# Designing a minibinder against a Mesobacillus DUF2750 protein

The target is a DUF2750 domain-containing protein from an unclassified Mesobacillus.

Target sequence: MNQKEFEAVIRQPAKIRYEYFIKKAADYEEVWGLYHDGWATAKDEMERLLLPLFPNEKFAEAFVKDEWEACTPKRIELEDLLEKWIPGMKADGIKPSNFPADIDSAVVDVDVLQQSLLAELENY

Starting binder: MLYVRVVIKGNRPFTPEEWREILRLIRGFRVRPRFSENGNSLAFYVDLDDNDERFREFLEELRRLARSLRRAGR

All structures and binding outcomes here are computer predictions, and none has been checked by experiment.

## The binder's strands and the target's sheet

The first design carries V7L, in the binder's first strand, where Val7 makes a backbone hydrogen bond with the target's Ile103. Predicted affinity stays level, so the starting binder remains the parent sequence. Leucine keeps the bond, which makes sense for a contact that needs only main-chain atoms.

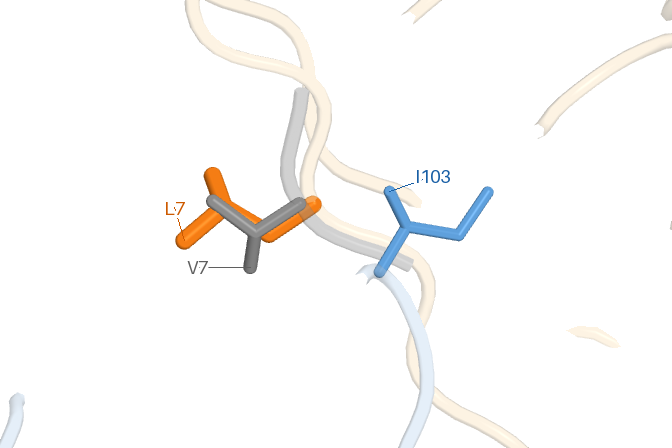
V7L beside the target's Ile103, with the old side chain in gray, the new one in orange and target residues in blue. Each close-up shows one of several predicted models, with close polar atoms joined by dashes; the text counts only contacts that most of the models share.

F44K/Y45D alters the second strand. The binder's Phe44 only grazes the target's Glu45, while its Tyr45 hydrogen-bonds to the target's Asp44 and rests against Asp44, Glu45 and Val107. Computed binding goes down sharply, and the pair is dropped. The complex can no longer be placed reliably. An aspartate facing acidic residues could be repelled, and losing aromatic rings could weaken the fold, but the two mutations can't be judged separately.

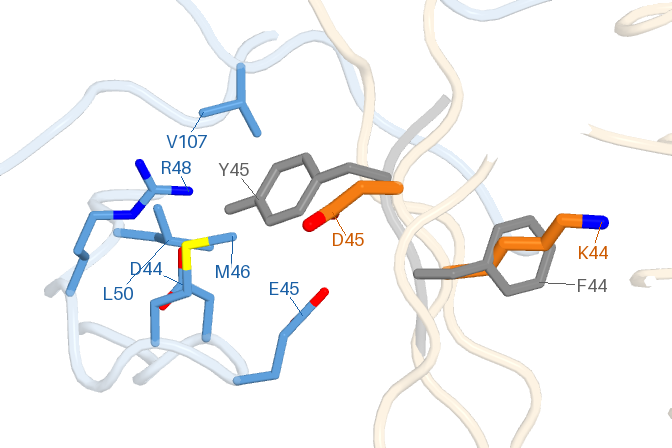
F44K/Y45D overlaid on the parent's pose, near the target's Asp44, Glu45 and Val107.

Next is R5K. The binder's Arg5 lies against the target's Asp44 and Leu50, forms a salt bridge with Glu45 and pairs its backbone with Ser105. This design scores below the parent in the prediction. Lysine keeps the salt bridge and backbone bond but loses the packing, so charge alone seems a poor substitute for arginine's broad, flat end.

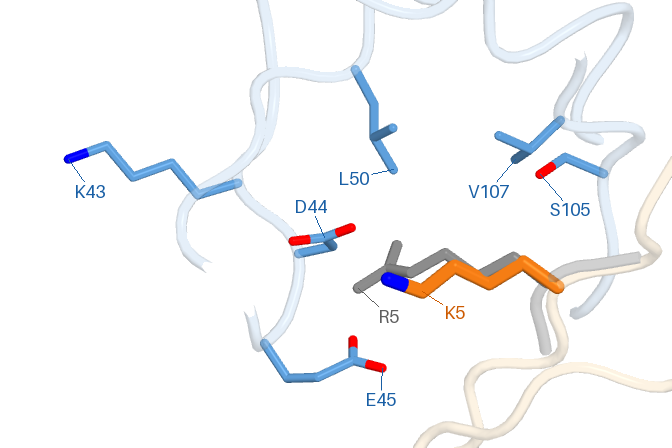
R5K among the target's Asp44, Glu45, Leu50 and Ser105.

L2A trims a binder leucine that touches the target's Tyr18, Ala106 and Val108. Predicted affinity rises, and L2A enters the parent sequence. Alanine reaches only Val108, but the binder's Met1 now hydrogen-bonds to the target's Asp109, including a backbone pairing. The smaller side chain probably lets the end of the strand settle against the target.

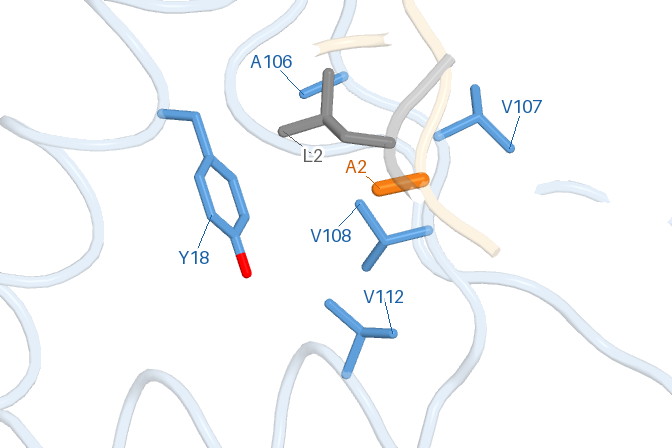
L2A near the target's Tyr18, Ala106 and Val108.

V4A/R56Q changes the binder's Val4, which contacts the target's Ala14 and Asp104, and its Arg56, a second-helix residue that brushes Pro13. The pair is expected to reduce affinity and is not kept. Ala4 hardly reaches the target, while Gln56 settles on Pro13. Despite some gains elsewhere, the binder's Leu59 loses the target's Pro13 and Ile103. A gap left by valine is a plausible cause, though Gln56 may contribute.

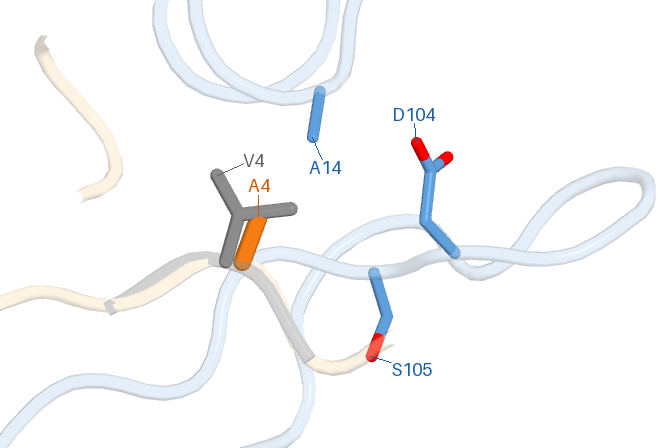
V4A with the target's Ala14, Asp104 and Ser105.

V7L returns on the Ala2 parent, where the binder's Val7 still pairs with the backbone of the target's Ile103. Again computed binding holds steady, and valine stays. The backbone bond survives, and the extra carbon adds no contact.

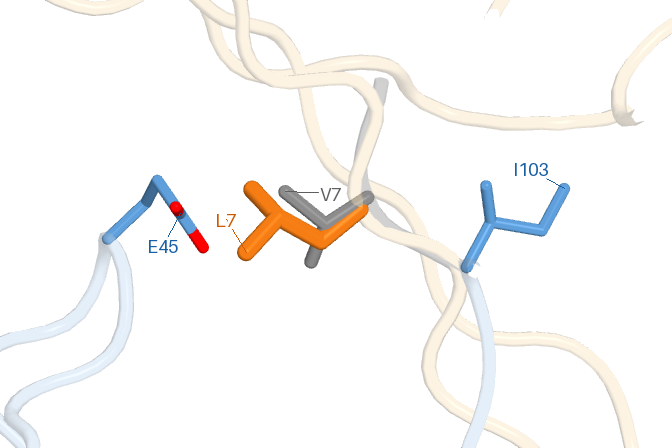
V7L with the target's Glu45 and Ile103.

I8P/A43M touches both binder strands: Ile8 leans on the target's Ile103, and Ala43 just meets Glu45. The design comes out far behind in the prediction and is discarded. No dependable binding pose emerges. Proline lacks a backbone NH and fits poorly in strands, making it the natural suspect, although methionine could also crowd its surroundings.

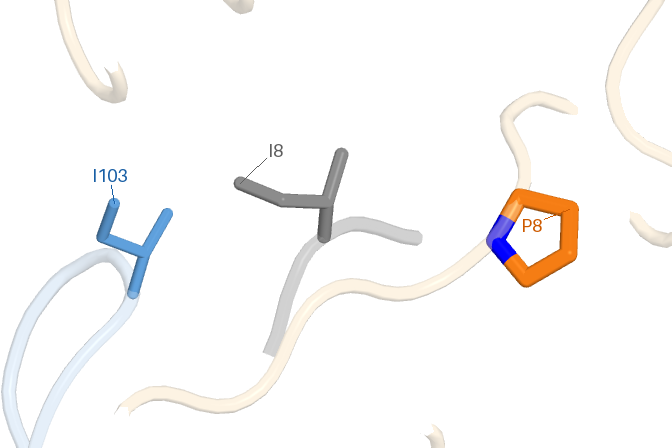
I8P overlaid on the parent's pose, beside the target's Ile103.

R5Y replaces the binder's Arg5, which now covers the target's Val107 as well as Asp44 and Leu50, while bridging to Glu45. Predicted affinity falls, so arginine remains. Tyrosine preserves the packing and the backbone bond to Ser105, but offers Glu45 only a neutral hydrogen bond. Together with the lysine result, this suggests that shape and charge both count in this parent.

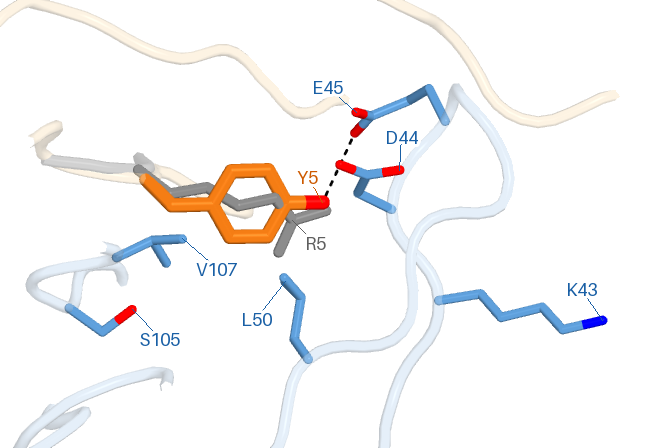
R5Y among the target's Asp44, Glu45, Leu50 and Val107.

## The second helix and the surrounding contacts

R71A removes a second-helix arginine of the binder that has no lasting contact with the target. The prediction barely moves, and the parent is unchanged. Alanine makes no contact either, so this position appears to lie outside the interface.

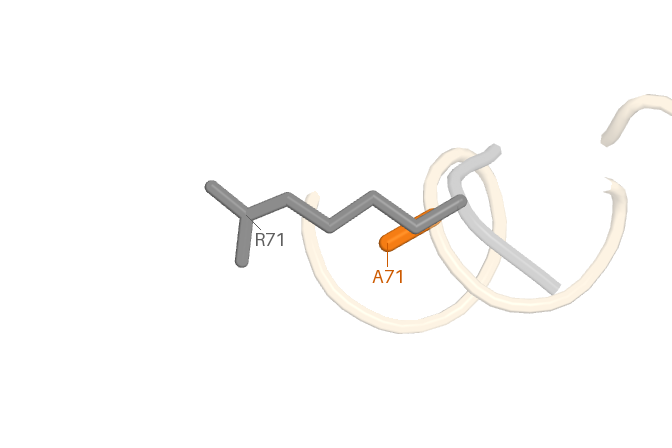
R71A, with no target residue close enough to be drawn.

L48G strips the side chain from a binder loop residue that rests on the target's Lys15. Computed binding goes down, and leucine is retained. Gly48 makes a backbone hydrogen bond to Lys15, and the binder's Val4, Asp47 and Asp50 also engage that lysine. However, its Met1 and Ala2 lose their hold on the target's Asp109 and Val108. Bulk in this loop may help seat the start of the first strand.

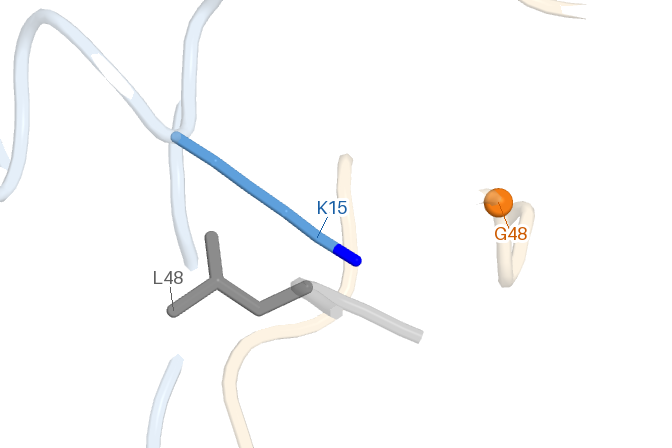
L48G beside the target's Lys15, with the old binder overlaid on the new pose.

In N51E/E60W, the binder's Asn51 starts out against the target's Lys15, and its Glu60 skims Arg11. The design ties with the parent in the prediction, and neither mutation is adopted. Glu51 touches the target's Pro13 and Lys15 without forming a salt bridge, and Trp60 finds no steady partner. Neither the new charge nor the large ring seems to be put to use.

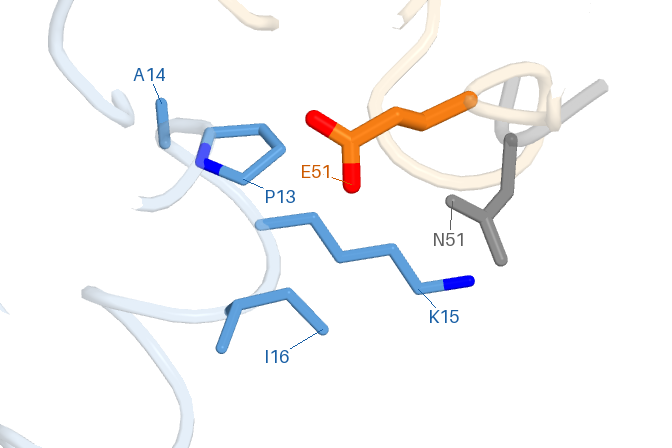
N51E near the target's Pro13 and Lys15.

K9F changes a first-strand binder lysine that forms a salt bridge with the target's Glu67. It is expected to reduce affinity, so Lys9 stays. Phenylalanine makes no stable target contact, and the binder's Tyr45 slips off the target's Val107. The likely cost is the lost charge pair, which a nonpolar ring cannot replace.

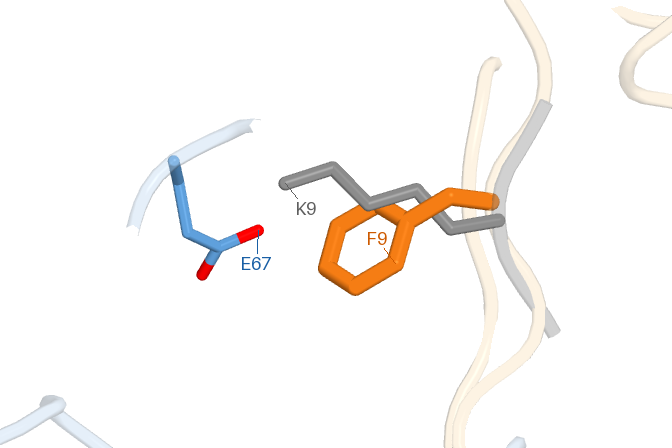
K9F and the target's Glu67.

R70Q neutralizes the binder's Arg70, which reaches from the second helix to a salt bridge with the target's Asp102. Predicted affinity falls, and the mutation is set aside. Glutamine has no lasting partner, and the binder's Leu59 also comes away from the target's Pro13 and Ile103. The salt bridge may therefore help hold the whole helix in position.

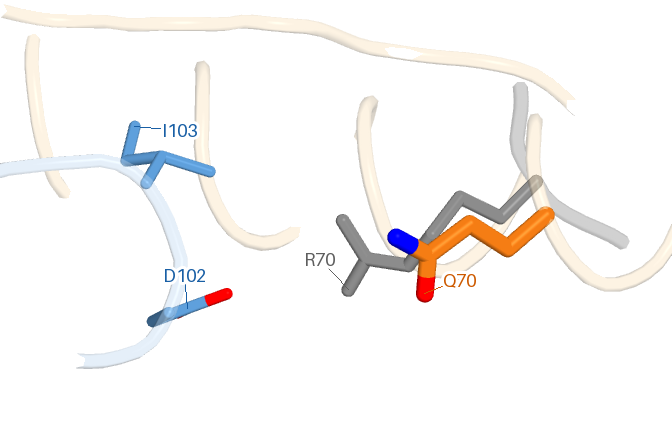
R70Q near the target's Asp102 and Ile103.

## Around the target's Glu45 and Lys15

S41R/N51V combines a mutation at the binder's Ser41, a second-strand residue with no steady target contact, with one at Asn51, which touches the target's Lys15. Computed binding goes up, and both join L2A in the parent sequence. Arg41 forms a salt bridge with the target's Glu45, and Val51 lies against Lys15, whose long carbon chain can suit a nonpolar neighbor. Either or both could explain the gain.

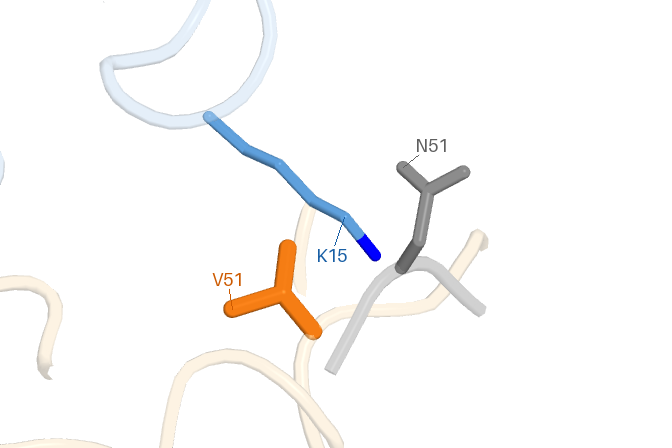
N51V beside the target's Lys15.

R5Y is tried on this new parent, where the binder's Arg5 still bridges to the target's Glu45 and covers Asp44, Leu50 and Val107. This time predicted affinity is essentially unchanged, and arginine is kept. Tyrosine makes the same contacts as it did earlier. Perhaps the binder's Arg41 now supplies the positive charge near Glu45, making the charge at position 5 less important.

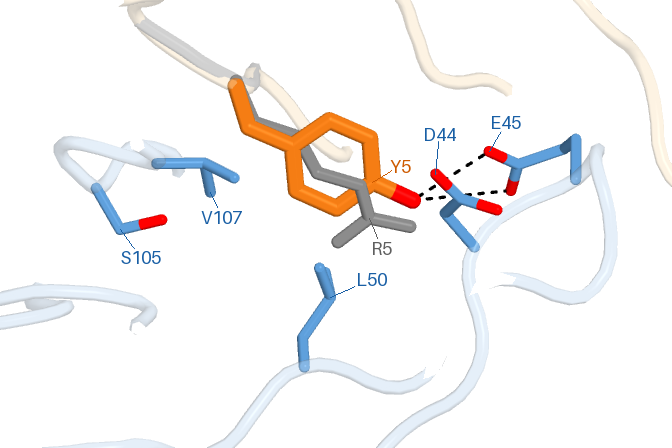
R5Y with the target's Asp44, Glu45, Leu50 and Val107.

R34W swaps a binder loop arginine that touches the target's Glu45 without a salt bridge. The design scores level with the parent in the prediction and isn't carried forward. Tryptophan rests on Glu45 too, suggesting that this contact doesn't depend on charge.

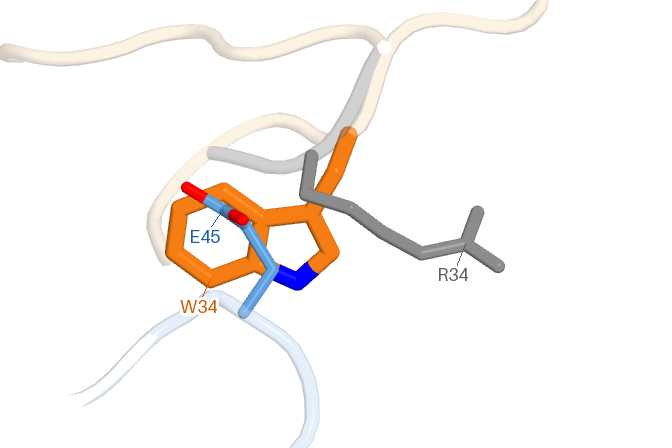
R34W beside the target's Glu45.

R5T/R56Q takes out two binder arginines: Arg5, with its salt bridge to the target's Glu45 and packing on Asp44, Leu50 and Val107, and Arg56, which grazes Gln12 and Pro13. Predicted affinity falls steeply, and the parent stands. Thr5 retains only the target's Val107 and the backbone bond to Ser105, and the binder's Tyr45 loses its hydrogen bond to Asp44. Gln56 again meets the target's Pro13 as the binder's Leu59 leaves it. Threonine's short reach fits the other position 5 results, but R56Q is never tested alone and may share the blame.

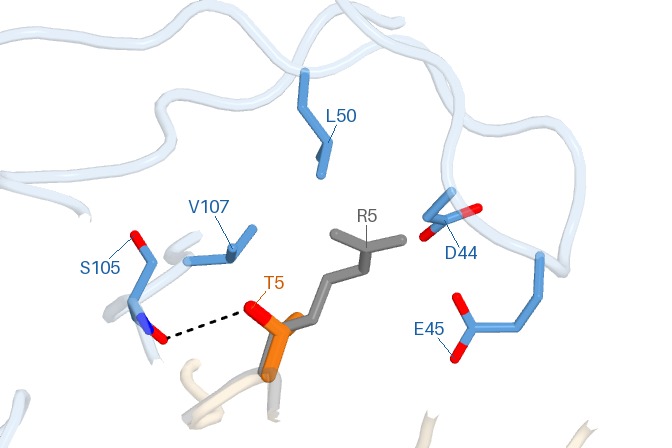
R5T among the target's Asp44, Glu45, Leu50, Ser105 and Val107.

L48F puts a ring in place of the binder's Leu48, whose only target partner is Lys15. The design comes out ahead in the prediction and becomes the parent sequence. Phe48 hydrogen-bonds to Lys15 through its backbone and spreads across the target's Lys15, Tyr18, Ala106 and Val108. The binder's Tyr3 also gains a hydrogen bond to the target's Arg48, though its Tyr45 loses some contacts. The ring covers the patch that the binder's Leu2 once touched, apparently without disturbing the strand's end. Glycine, leucine and phenylalanine together suggest that nonpolar bulk pays here.

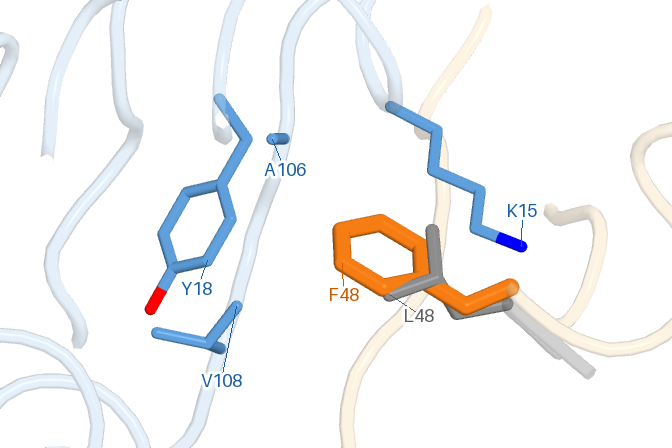
L48F with the target's Lys15, Tyr18, Ala106 and Val108.

Y3F/R34H changes the binder's Tyr3, which hydrogen-bonds to the target's Arg48 and meets Val107 through both backbone and side chain, and its Arg34, which touches Glu45. Computed binding stays about where it was, so neither is kept. Phe3 retains only the backbone pairing, and His34 still touches the target's Glu45. The binder's Tyr45 regains the target's Asp44 and Val107, which may offset the losses.

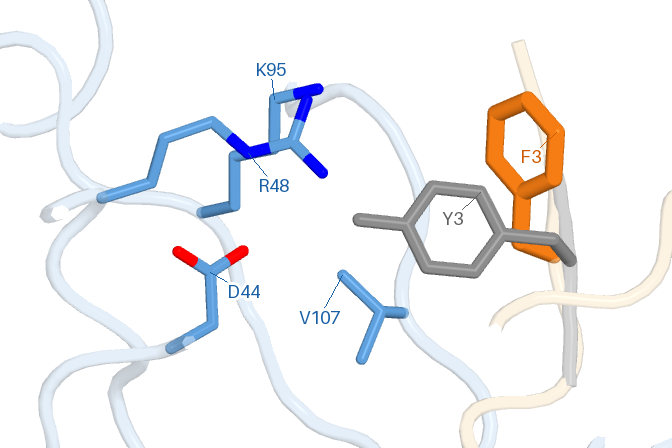
Y3F near the target's Asp44, Arg48 and Val107.

## What the target wants from a binder

The best design carries L2A/S41R/L48F/N51V. It scores far above the starting binder in the prediction, and its interface is modelled with confidence.

Final binder: MAYVRVVIKGNRPFTPEEWREILRLIRGFRVRPRFSENGNRLAFYVDFDDVDERFREFLEELRRLARSLRRAGR

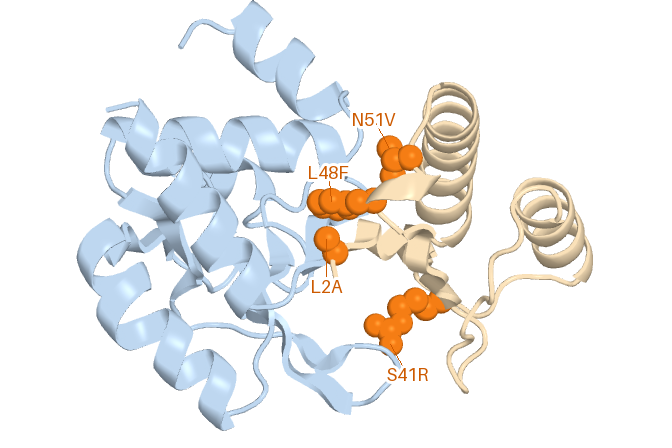
The final complex, with the target in pale blue, the binder in pale orange and the side chains that differ from the start as orange spheres.

The predictions favor a binder that extends the target's sheet, with binder residues 1, 3, 5 and 7 pairing through the backbone with the target's Asp109, Val107, Ser105 and Ile103. Along that strand, they prefer a small residue at position 2 and accept valine or leucine at 7. Position 5 does best with a long, broad side chain: arginine, or tyrosine once S41R/N51V is present.

The modelled nonpolar contacts center on an aromatic ring at binder position 48, over the target's Tyr18, Ala106 and Val108. The binder's Val4 and Val51 sit against the target's Lys15, and its Leu59 against Pro13 and Ile103.

The target's acidic residues favor positive partners in these models, notably the binder's Lys9 for Glu67 and Arg70 for Asp102. The binder's Arg63 also pairs with Asp102 and Asp104 but is never varied. Its Arg41 is less certain, since the salt bridge to the target's Glu45 does not persist in the final model. Binder positions 34, 60 and 71 look tolerant.

The predictions argue against removing the charge at binder position 9 or 70, or the side chain at 48. More tentatively, since these come from paired mutations, they disfavor short side chains at 4 and 5, proline in the pairing strand, and an acidic residue at 45 facing the target's Asp44 and Glu45.